# Fitting a nanobody to an HPt domain

The surface this nanobody covers is mostly helical, with nonpolar side chains flanked by aspartates, arginines and a histidine. It belongs to an HPt (histidine-containing phosphotransfer) domain-containing protein from Salinibacter ruber.

Target sequence: MSSSDASECSSSLLESIDEAPSLRIDTLRQLARDLDVERLDAPIMQRIVGRFLDNAREAVPALMQAVAEGEWSEAAGVAHRIKGGAAHVGAVALLEAGRAVERGVEDERFDQVRHVAAALPELLARADAQLREAVGPLPE

Starting nanobody: QVQLQESGGGLVQAGGSLRLSCAASGSTSDINIMGWYRQAPGKQREFVAISVFGGTIDAGSVKGRFTISRDNAKNTVYLQMNSLEPEDTAVYYCNVLQGSGKYWGQGTQVTVSA

Computed backbone of the complex, before any changes:
């Protein structure tokens, strides 16, 4: 009876994204402490989260376009930036999606990269809602 | 692991300008947040400005007078301080957040005389 390890590899990548909590509040609390801020709803926290979301709103379409055009090195670079920003604010689903794109490009698993990229708008919308709940209204 | 070198402080008359620099060296990959804080004698350290996620955030008390900028190739952040007032007198500290690390410079004195 042959082993089916290929199924495990593919499922592991996608399951990591689906099972990740959308927001790790302790990560946001640590960011606040690192900035000498006592409250998550302080204006500086709201502005930092707003800058992250503004950056992600530009990065997600750019990554999706790079993926659609087969520009894999650019897709990985944009994913790296999304991952870095998401790590600071605790947007775990976006962090894991960024990691999945980077690894998928490295491993030449481009169909899975396309699938993850297609999920990014929904993951961003979830992060947006959860970050607003955590820090309050975002400035314009 | 990350070393910070601040420069540009000094004595200036009210209405004058100064430009602070802070260069990061060492293990500088993945530096996402760089900024400036200040501490006047007998007061708590307070936020001045940060460079974060491709943009900047300034404290309200310095808005319009101070401008932060960043050169990613040099891992250097700058603070242009215009229209200086005596209440801006403080030690100015560079701060860097990198992954799991938080780093502070030794500070540079800014003194604004009336």
């Amino acid at each position: 009876m042959s082993s089916s390890d290929a199924s495990e590899c593919s499922s592991s990548l996608l399951e990591s994204i689906d099972e990740a909590p959308s927001l790790r509040i302790d990560t946001l609390r640590q960011l606040a402490r690192d900035l000498d801020v006592e409250r998550l709803d302080a204006p500086i926290m709201q502005r930092i989260v707003g800058r992250f979301l503004d950056n992600a709103r530009e990065a997600v379409p750019a990554l999706m376009q790079a993926v659609a055009e087969g520009e894999w090195s650019e897709a990985a670079g944009v994913a790296h930036r999304i991952k870095g920003g998401a790590a600071h604010v605790g947007a775990v689903a976006l962090l894991e999606a960024g990691r999945a794109v980077e690894r998928g490009v490295e491993d030449e698993r481009f169909d899975q990269v396309r699938h993850v990229a297609a999920a990014l708008p929904e993951l961003l919308a979830r992060a947006d809602a959860q970050l607003r709940e955590a820090v309050g209204p975002l400035p314009e | 692991q990350v070393q910070l070198q601040e420069s540009g402080g000094g004595l200036v008359q009210a209405g004058g300008s100064l430009r602070l620099s802070c260069a990061a060296s060492g293990s500088t990959s993945d530096i996402n947040i760089m900024g400036w804080y200040r501490q006047a004698p007998g007061k708590q350290r307070e936020f001045v400005a940060i460079s974060v996620f491709g943009g900047t955030i300034d404290a309200g008390s310095v808005k319009g007078r101070f401008t932060i900028s960043r050169d990613n190739a040099k891992n250097t952040v700058y603070l242009q301080m215009n229209s200086l007032e005596p209440e801006d007198t403080a030690v100015y500290y560079c701060n860097v957040l990198q992954g799991s690390g938080k780093y502070w410079g030794q500070g540079t004195q800014v003194t604004v005389s009336a």

Residues are numbered sequentially along each chain, not by an antibody scheme. Every structure and binding effect here is predicted by computer rather than measured in a laboratory.

Initially, the binder's CDR1 meets target His88, while CDR3 meets Asp34 and Leu35. In CDR2, binder Phe53 lies among target Ile48, Arg51, Phe52, Gly85, His88 and Val89. Each variant is made from, and compared with, the parent sequence, meaning the best design so far.

## Ile50Val/Gly54Ala/Gly99Lys

Does Ile50Val/Gly54Ala/Gly99Lys make a better or a worse binder? A far worse one, by prediction. In the parent, binder Ile50 and Gly54 (CDR2) and Gly99 (CDR3) only graze target Ile48, Arg51 and His88, respectively. The variant cannot be placed reliably on the target, and no single mutation can be blamed.

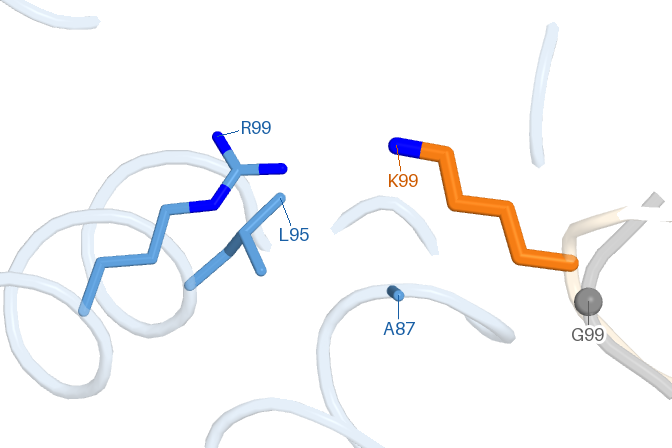
Gly99Lys near target Ala87, Leu95 and Arg99, with the old residue gray, the new one orange and the target's residues blue. In every panel, a dashed line is a polar contact in that particular model; a bond that most other predictions lack is treated as absent in the text.

## Asn32Ser

Would you expect Asn32Ser to improve, impair or maintain binding? It likely maintains it, and the parent stays. Like asparagine, serine at this CDR1 position hydrogen-bonds to target His88 and rests against it, so a smaller polar group seems sufficient. Binder Ile33 loses contact with His88 at no evident cost.

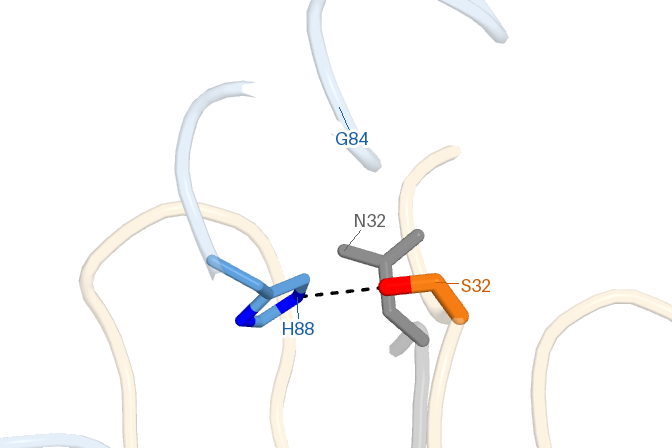
Asn32Ser beside target Gly84 and His88.

## Gly55Tyr

Would the Gly55Tyr variant be preferred over the parent sequence? No, the parent is predicted to bind far better. Gly55 in CDR2 just brushes target Arg51, and with tyrosine no dependable complex emerges. The ring may lack room, or the loop may need glycine's backbone freedom.

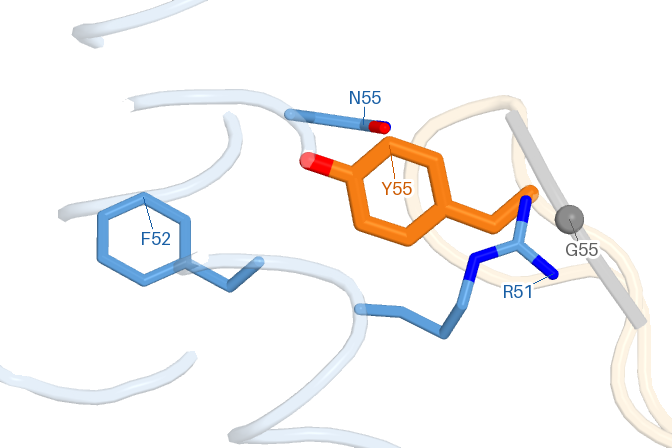
Gly55Tyr with target Arg51, Phe52 and Asn55.

## Gly54Asp

Can you judge whether Gly54Asp gives a better or a worse binder? A worse one, as modelled. Glycine here in CDR2 skims target Arg51, whereas aspartate forms a salt bridge with target Arg81. However, neighbouring binder Phe53 loses its packing against target Ile48 and Arg51, which probably costs more than the charge pair returns.

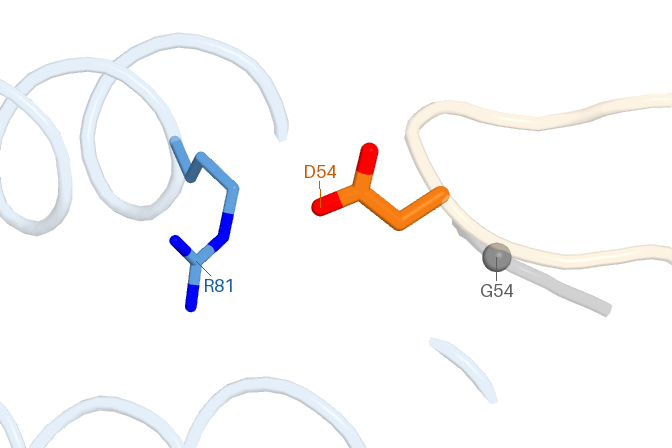
Gly54Asp beside target Arg81.

## Ile50Val/Phe53Leu/Gly99Leu

Does Ile50Val/Phe53Leu/Gly99Leu improve, impair or maintain binding? It likely impairs it severely. Binder Ile50 and Gly99 hardly reach the target, but Phe53 is deeply engaged, and the variant has no trustworthy bound position. Leucine may fill the aromatic ring's space poorly, although that mutation is not tested alone.

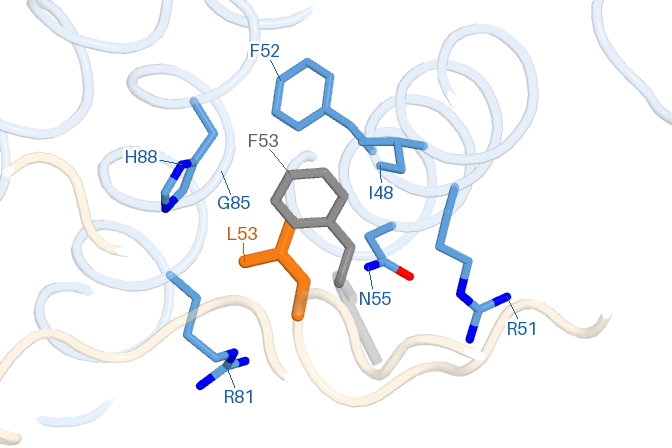
Phe53Leu among target Ile48, Arg51, Phe52, Gly85 and His88.

## Phe53His/Gly55Arg/Ile57Gln

Would Phe53His/Gly55Arg/Ile57Gln be preferred for engaging the target? No, computed binding strongly favors the parent. Two nonpolar CDR2 residues turn polar: Phe53, and Ile57, which lies against target Arg47 and Ile48. Binder Arg55 also brings positive charge near target Arg51. Any of these could explain why no convincing complex forms.

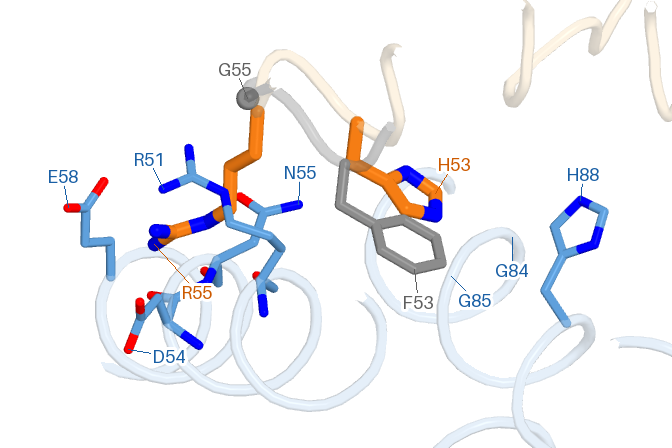
Phe53His and Gly55Arg, superimposed on the parent's pose, near target Arg51, Asn55 and His88.

## Ile50Leu

Does Ile50Leu turn this into a better or a worse binder? A better one, by prediction, and the mutation is carried forward. Isoleucine at this CDR2 position only grazes target Ile48, while leucine packs against target Leu35. The two are equal in size, so moving the branch outward apparently suits this nonpolar patch.

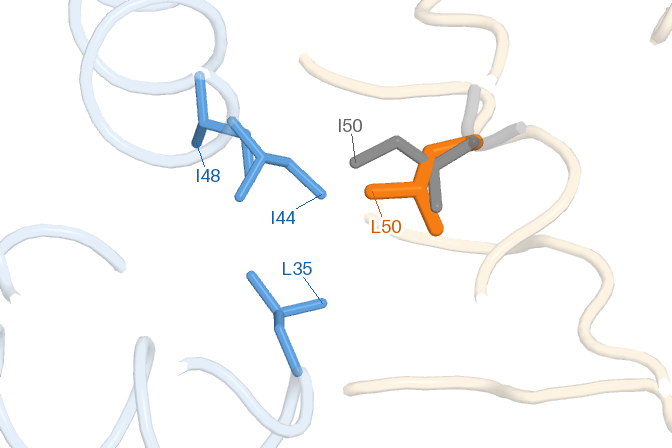
Ile50Leu with target Leu35, Ile44 and Ile48.

## Lys102His

What is your estimate: does Lys102His improve, impair or maintain binding? It likely impairs it, so lysine stays. In this parent, CDR3's Lys102 leans on target Asp34 and forms a salt bridge with Asp36. Histidine keeps the Asp34 packing and adds a hydrogen bond there, but gives up the bridge, and binder Phe53 loses target Val89. Those losses plausibly outweigh the gain.

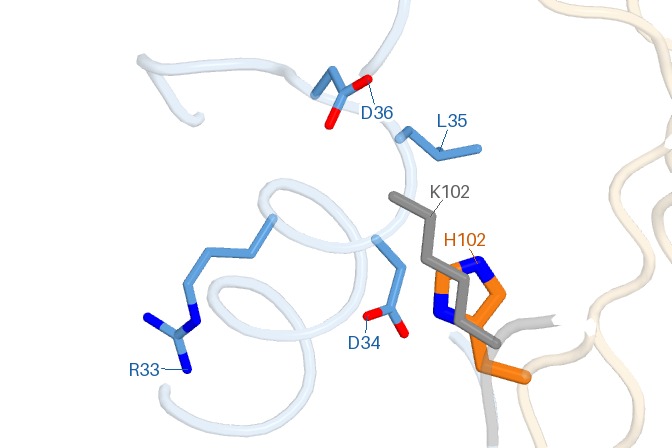
Lys102His beside target Arg33, Asp34, Leu35 and Asp36.

## Asp30Thr/Val52Ile/Asp58Tyr

Would the Asp30Thr/Val52Ile/Asp58Tyr variant be preferred over the parent sequence? Yes, it is predicted to bind better, and all three mutations are kept. In CDR2, the larger Ile52 settles against target Ile48, which valine scarcely reaches, and Tyr58 retains the backbone hydrogen bond to target Arg47. In CDR1, Thr30 gives up aspartate's hydrogen bond to target His80. Fuller nonpolar packing is a reasonable explanation, but the contributions cannot be separated.

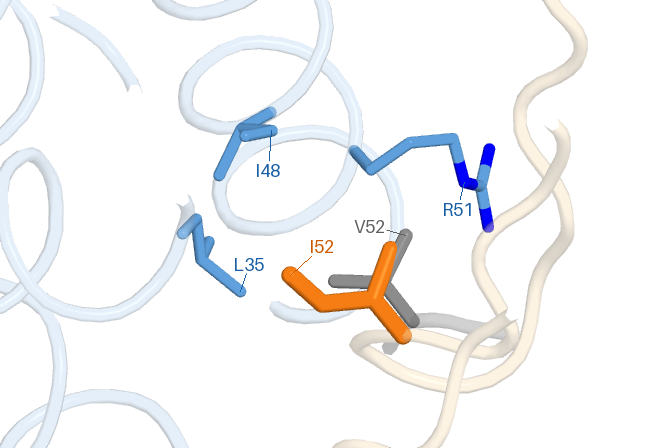
Val52Ile with target Leu35, Ile48 and Arg51.

## Ile33Gln

Is the binder better or worse with Ile33Gln? Far worse, as computed. Ile33 in CDR1 rests on target His88, while the glutamine variant finds no reliable placement. Since Asn32Ser loses that contact harmlessly, the trouble may lie in adding a flexible polar group here, or in disturbing the loop's shape.

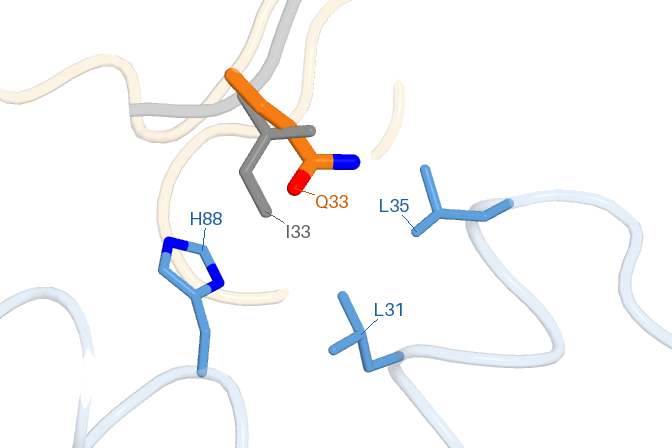
Ile33Gln, superimposed on the parent's pose, near target Leu31, Leu35 and His88.

## Ile33Val/Leu97Gln/Gly99Leu

Should Ile33Val/Leu97Gln/Gly99Leu improve, impair or maintain binding? It likely impairs it greatly. In the parent, CDR3's Leu97 covers target Asp34 and Leu35, while binder Ile33 and, faintly, Gly99 touch target His88. The variant's contacts are uncertain. Reduced packing at 33, polarity at 97 and bulk at 99 are all possible causes.

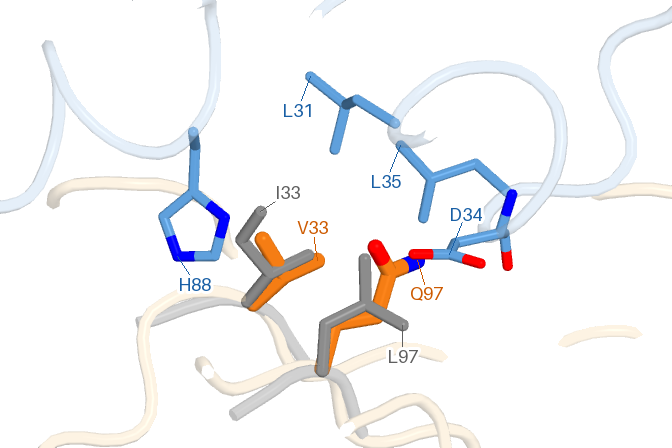
Leu97Gln and Ile33Val, superimposed on the parent's pose, near target Leu31, Asp34, Leu35 and His88.

## Asn32Leu

Would Asn32Leu be preferred over the parent sequence? No, neither is predicted to bind better, so asparagine remains. In this parent, binder Asn32 touches target His88 without a hydrogen bond. Leucine keeps that contact and also reaches target Gly84. Together with Asn32Ser, this suggests a fairly tolerant position.

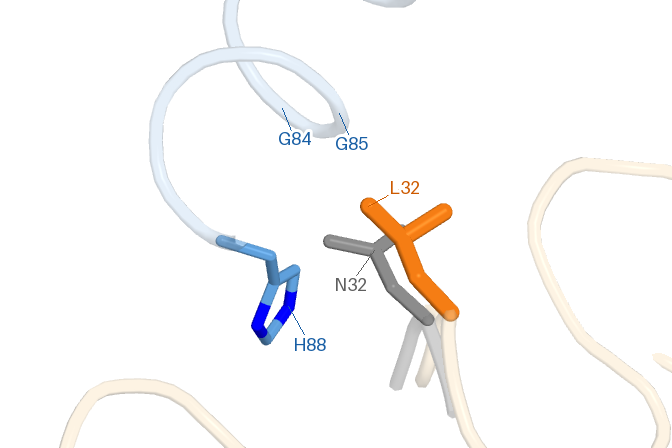
Asn32Leu beside target Gly84, Gly85 and His88.

## Lys102His in the current parent

Could you assess whether Lys102His makes this parent a better or a worse binder? A better one, as modelled, and it is carried forward. Here binder Lys102 merely rests on target Asp34. Histidine keeps that packing and hydrogen-bonds to both the side chain and backbone of Asp34. Binder Asn95 gains a bond to that backbone too, though Leu50 loses target Leu35. This time lysine has no salt bridge to surrender, which may explain the reversal.

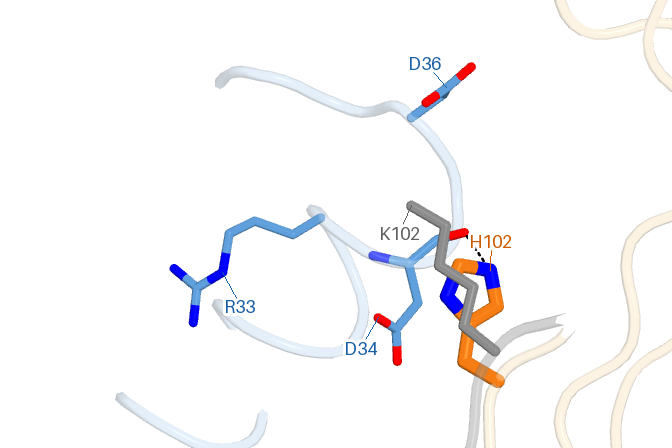
Lys102His with target Arg33, Asp34 and Asp36.

## Gly55Tyr/Tyr58Gln/Leu97Glu

Do you expect Gly55Tyr/Tyr58Gln/Leu97Glu to improve, impair or maintain binding? It likely impairs it heavily, leaving no credible complex. In the parent, binder Gly55 brushes target Arg51, Tyr58 bonds through its backbone to Arg47, and Leu97 lies on Asp34 and His88. Glutamate could repel Asp34, but Gly55Tyr alone is very damaging in the starting design and might suffice.

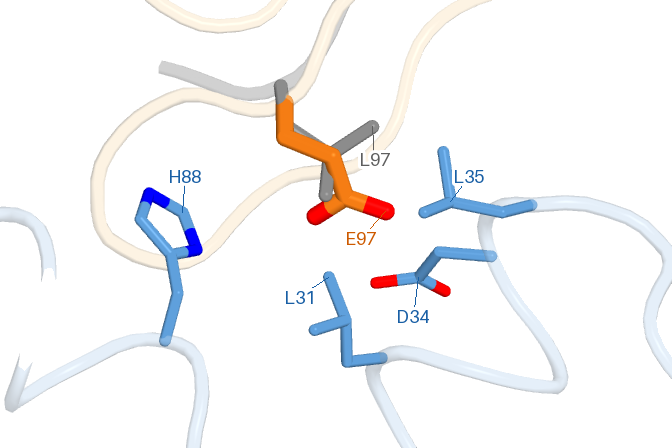
Leu97Glu, superimposed on the parent's pose, near target Leu31, Asp34, Leu35 and His88.

## Thr28Val

Would the Thr28Val variant be preferred for engaging the target? No, the parent is expected to bind better. Neither residue at this CDR1 position makes lasting contact with the target, yet binder Trp104 loses its packing on target Asp36. The local contacts do not explain this result.

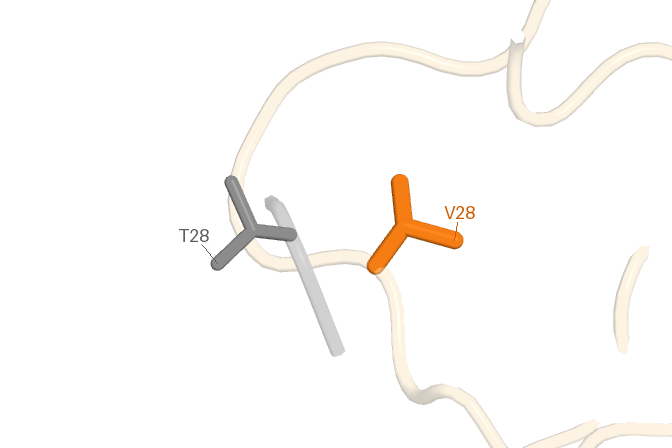
Thr28Val, with the parent superimposed on the variant's pose and no target residue close enough to draw.

## Leu97Ser

Does Leu97Ser yield a better or a worse binder? A far worse one, by prediction. Binder Leu97 spans target Asp34 and His88, and with serine the nanobody has no well-defined seat. This single mutation suggests that the position needs nonpolar bulk, consistent with the variants containing glutamine or glutamate there.

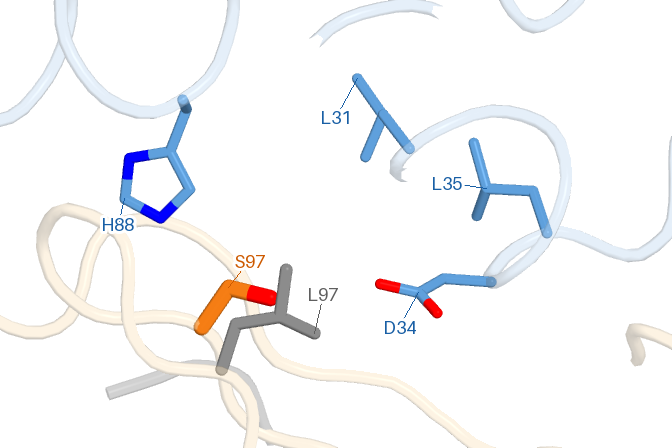
Leu97Ser with target Leu31, Asp34, Leu35 and His88.

## Gly54Pro/Ile57Leu/Tyr58His

Is binding improved, impaired or maintained by Gly54Pro/Ile57Leu/Tyr58His? It is likely much impaired. In the parent's CDR2, Gly54 skims target Arg51 and Asn55, Ile57 fits against Arg47, Ile48 and Arg51, and Tyr58's backbone bonds to Arg47. The variant gives no dependable contacts to compare. Proline may distort the loop or leucine may fit less well, but no mutation is isolated.

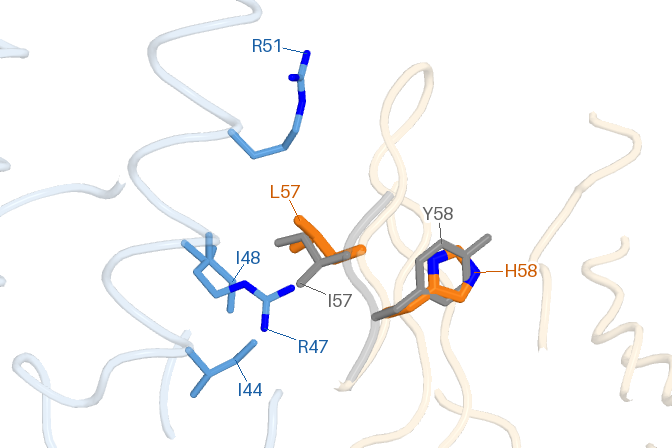
Ile57Leu and Tyr58His, superimposed on the parent's pose, near target Ile44, Arg47, Ile48 and Arg51.

## Asn32Leu/Leu50Ile/Ile52Val

Would Asn32Leu/Leu50Ile/Ile52Val be preferred over the parent sequence? No, the parent is predicted to bind far better. Its Asn32 hydrogen-bonds to target His88, and both Leu50 and Ile52 press on target Ile48, whereas the variant cannot be positioned with confidence. Losing that bond while loosening the packing may be too much, although each incoming residue is tolerated in some earlier design.

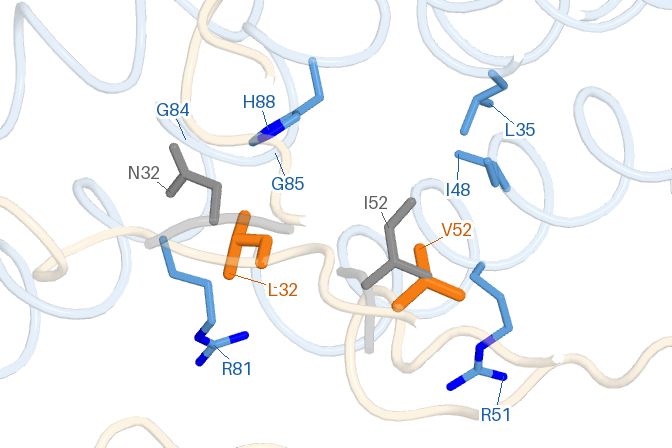
Ile52Val and Asn32Leu with target Leu35, Ile48, Arg51, Gly84 and His88.

## The resulting design

The best design carries Asp30Thr/Ile50Leu/Val52Ile/Asp58Tyr/Lys102His. It is predicted to bind far better than the starting nanobody, with a confidently modelled interface.

Final sequence: QVQLQESGGGLVQAGGSLRLSCAASGSTSTINIMGWYRQAPGKQREFVALSIFGGTIYAGSVKGRFTISRDNAKNTVYLQMNSLEPEDTAVYYCNVLQGSGHYWGQGTQVTVSA

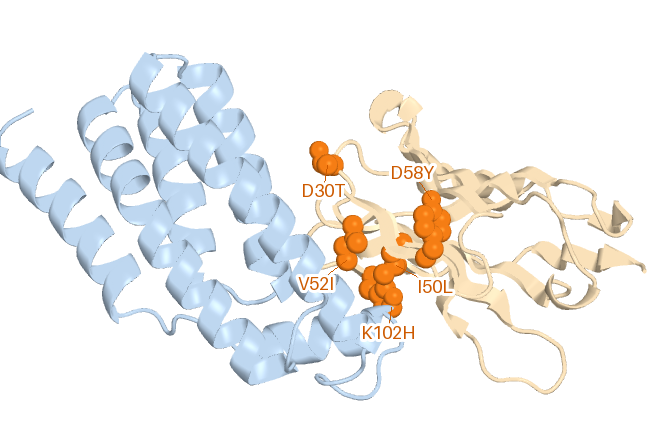
The final complex, with the target pale blue, the binder pale orange and side chains that differ from the start as orange spheres.

## What this target wants from a binder

The predictions favor a nonpolar CDR2 face around target Ile48, built from binder Leu50, Ile52, Ile57 and aromatic Phe53, which also reaches target Phe52, His88 and Val89. They likewise favor nonpolar Ile33 and Leu97 against target His88, while binder position 32 accepts more variety.

At the target's acidic edge, the favored design offers hydrogen bonds from binder His102 and Asn95 to Asp34, though histidine's advantage depends on the surrounding sequence. The framework completes the interface: Arg45 forms a salt bridge with target Asp36, Trp104 packs against it, Tyr37 bonds to the backbone of target Leu35, and Phe47 covers target Ile44.

The predictions argue against polar replacements at binder positions 33 and 97, and for keeping Gly54, Gly55 and Thr28. Replacing Phe53, Ile57 or Gly99 also looks risky, though that evidence comes only from combined mutations. A new polar contact appears not to pay when it comes at the expense of Phe53's packing.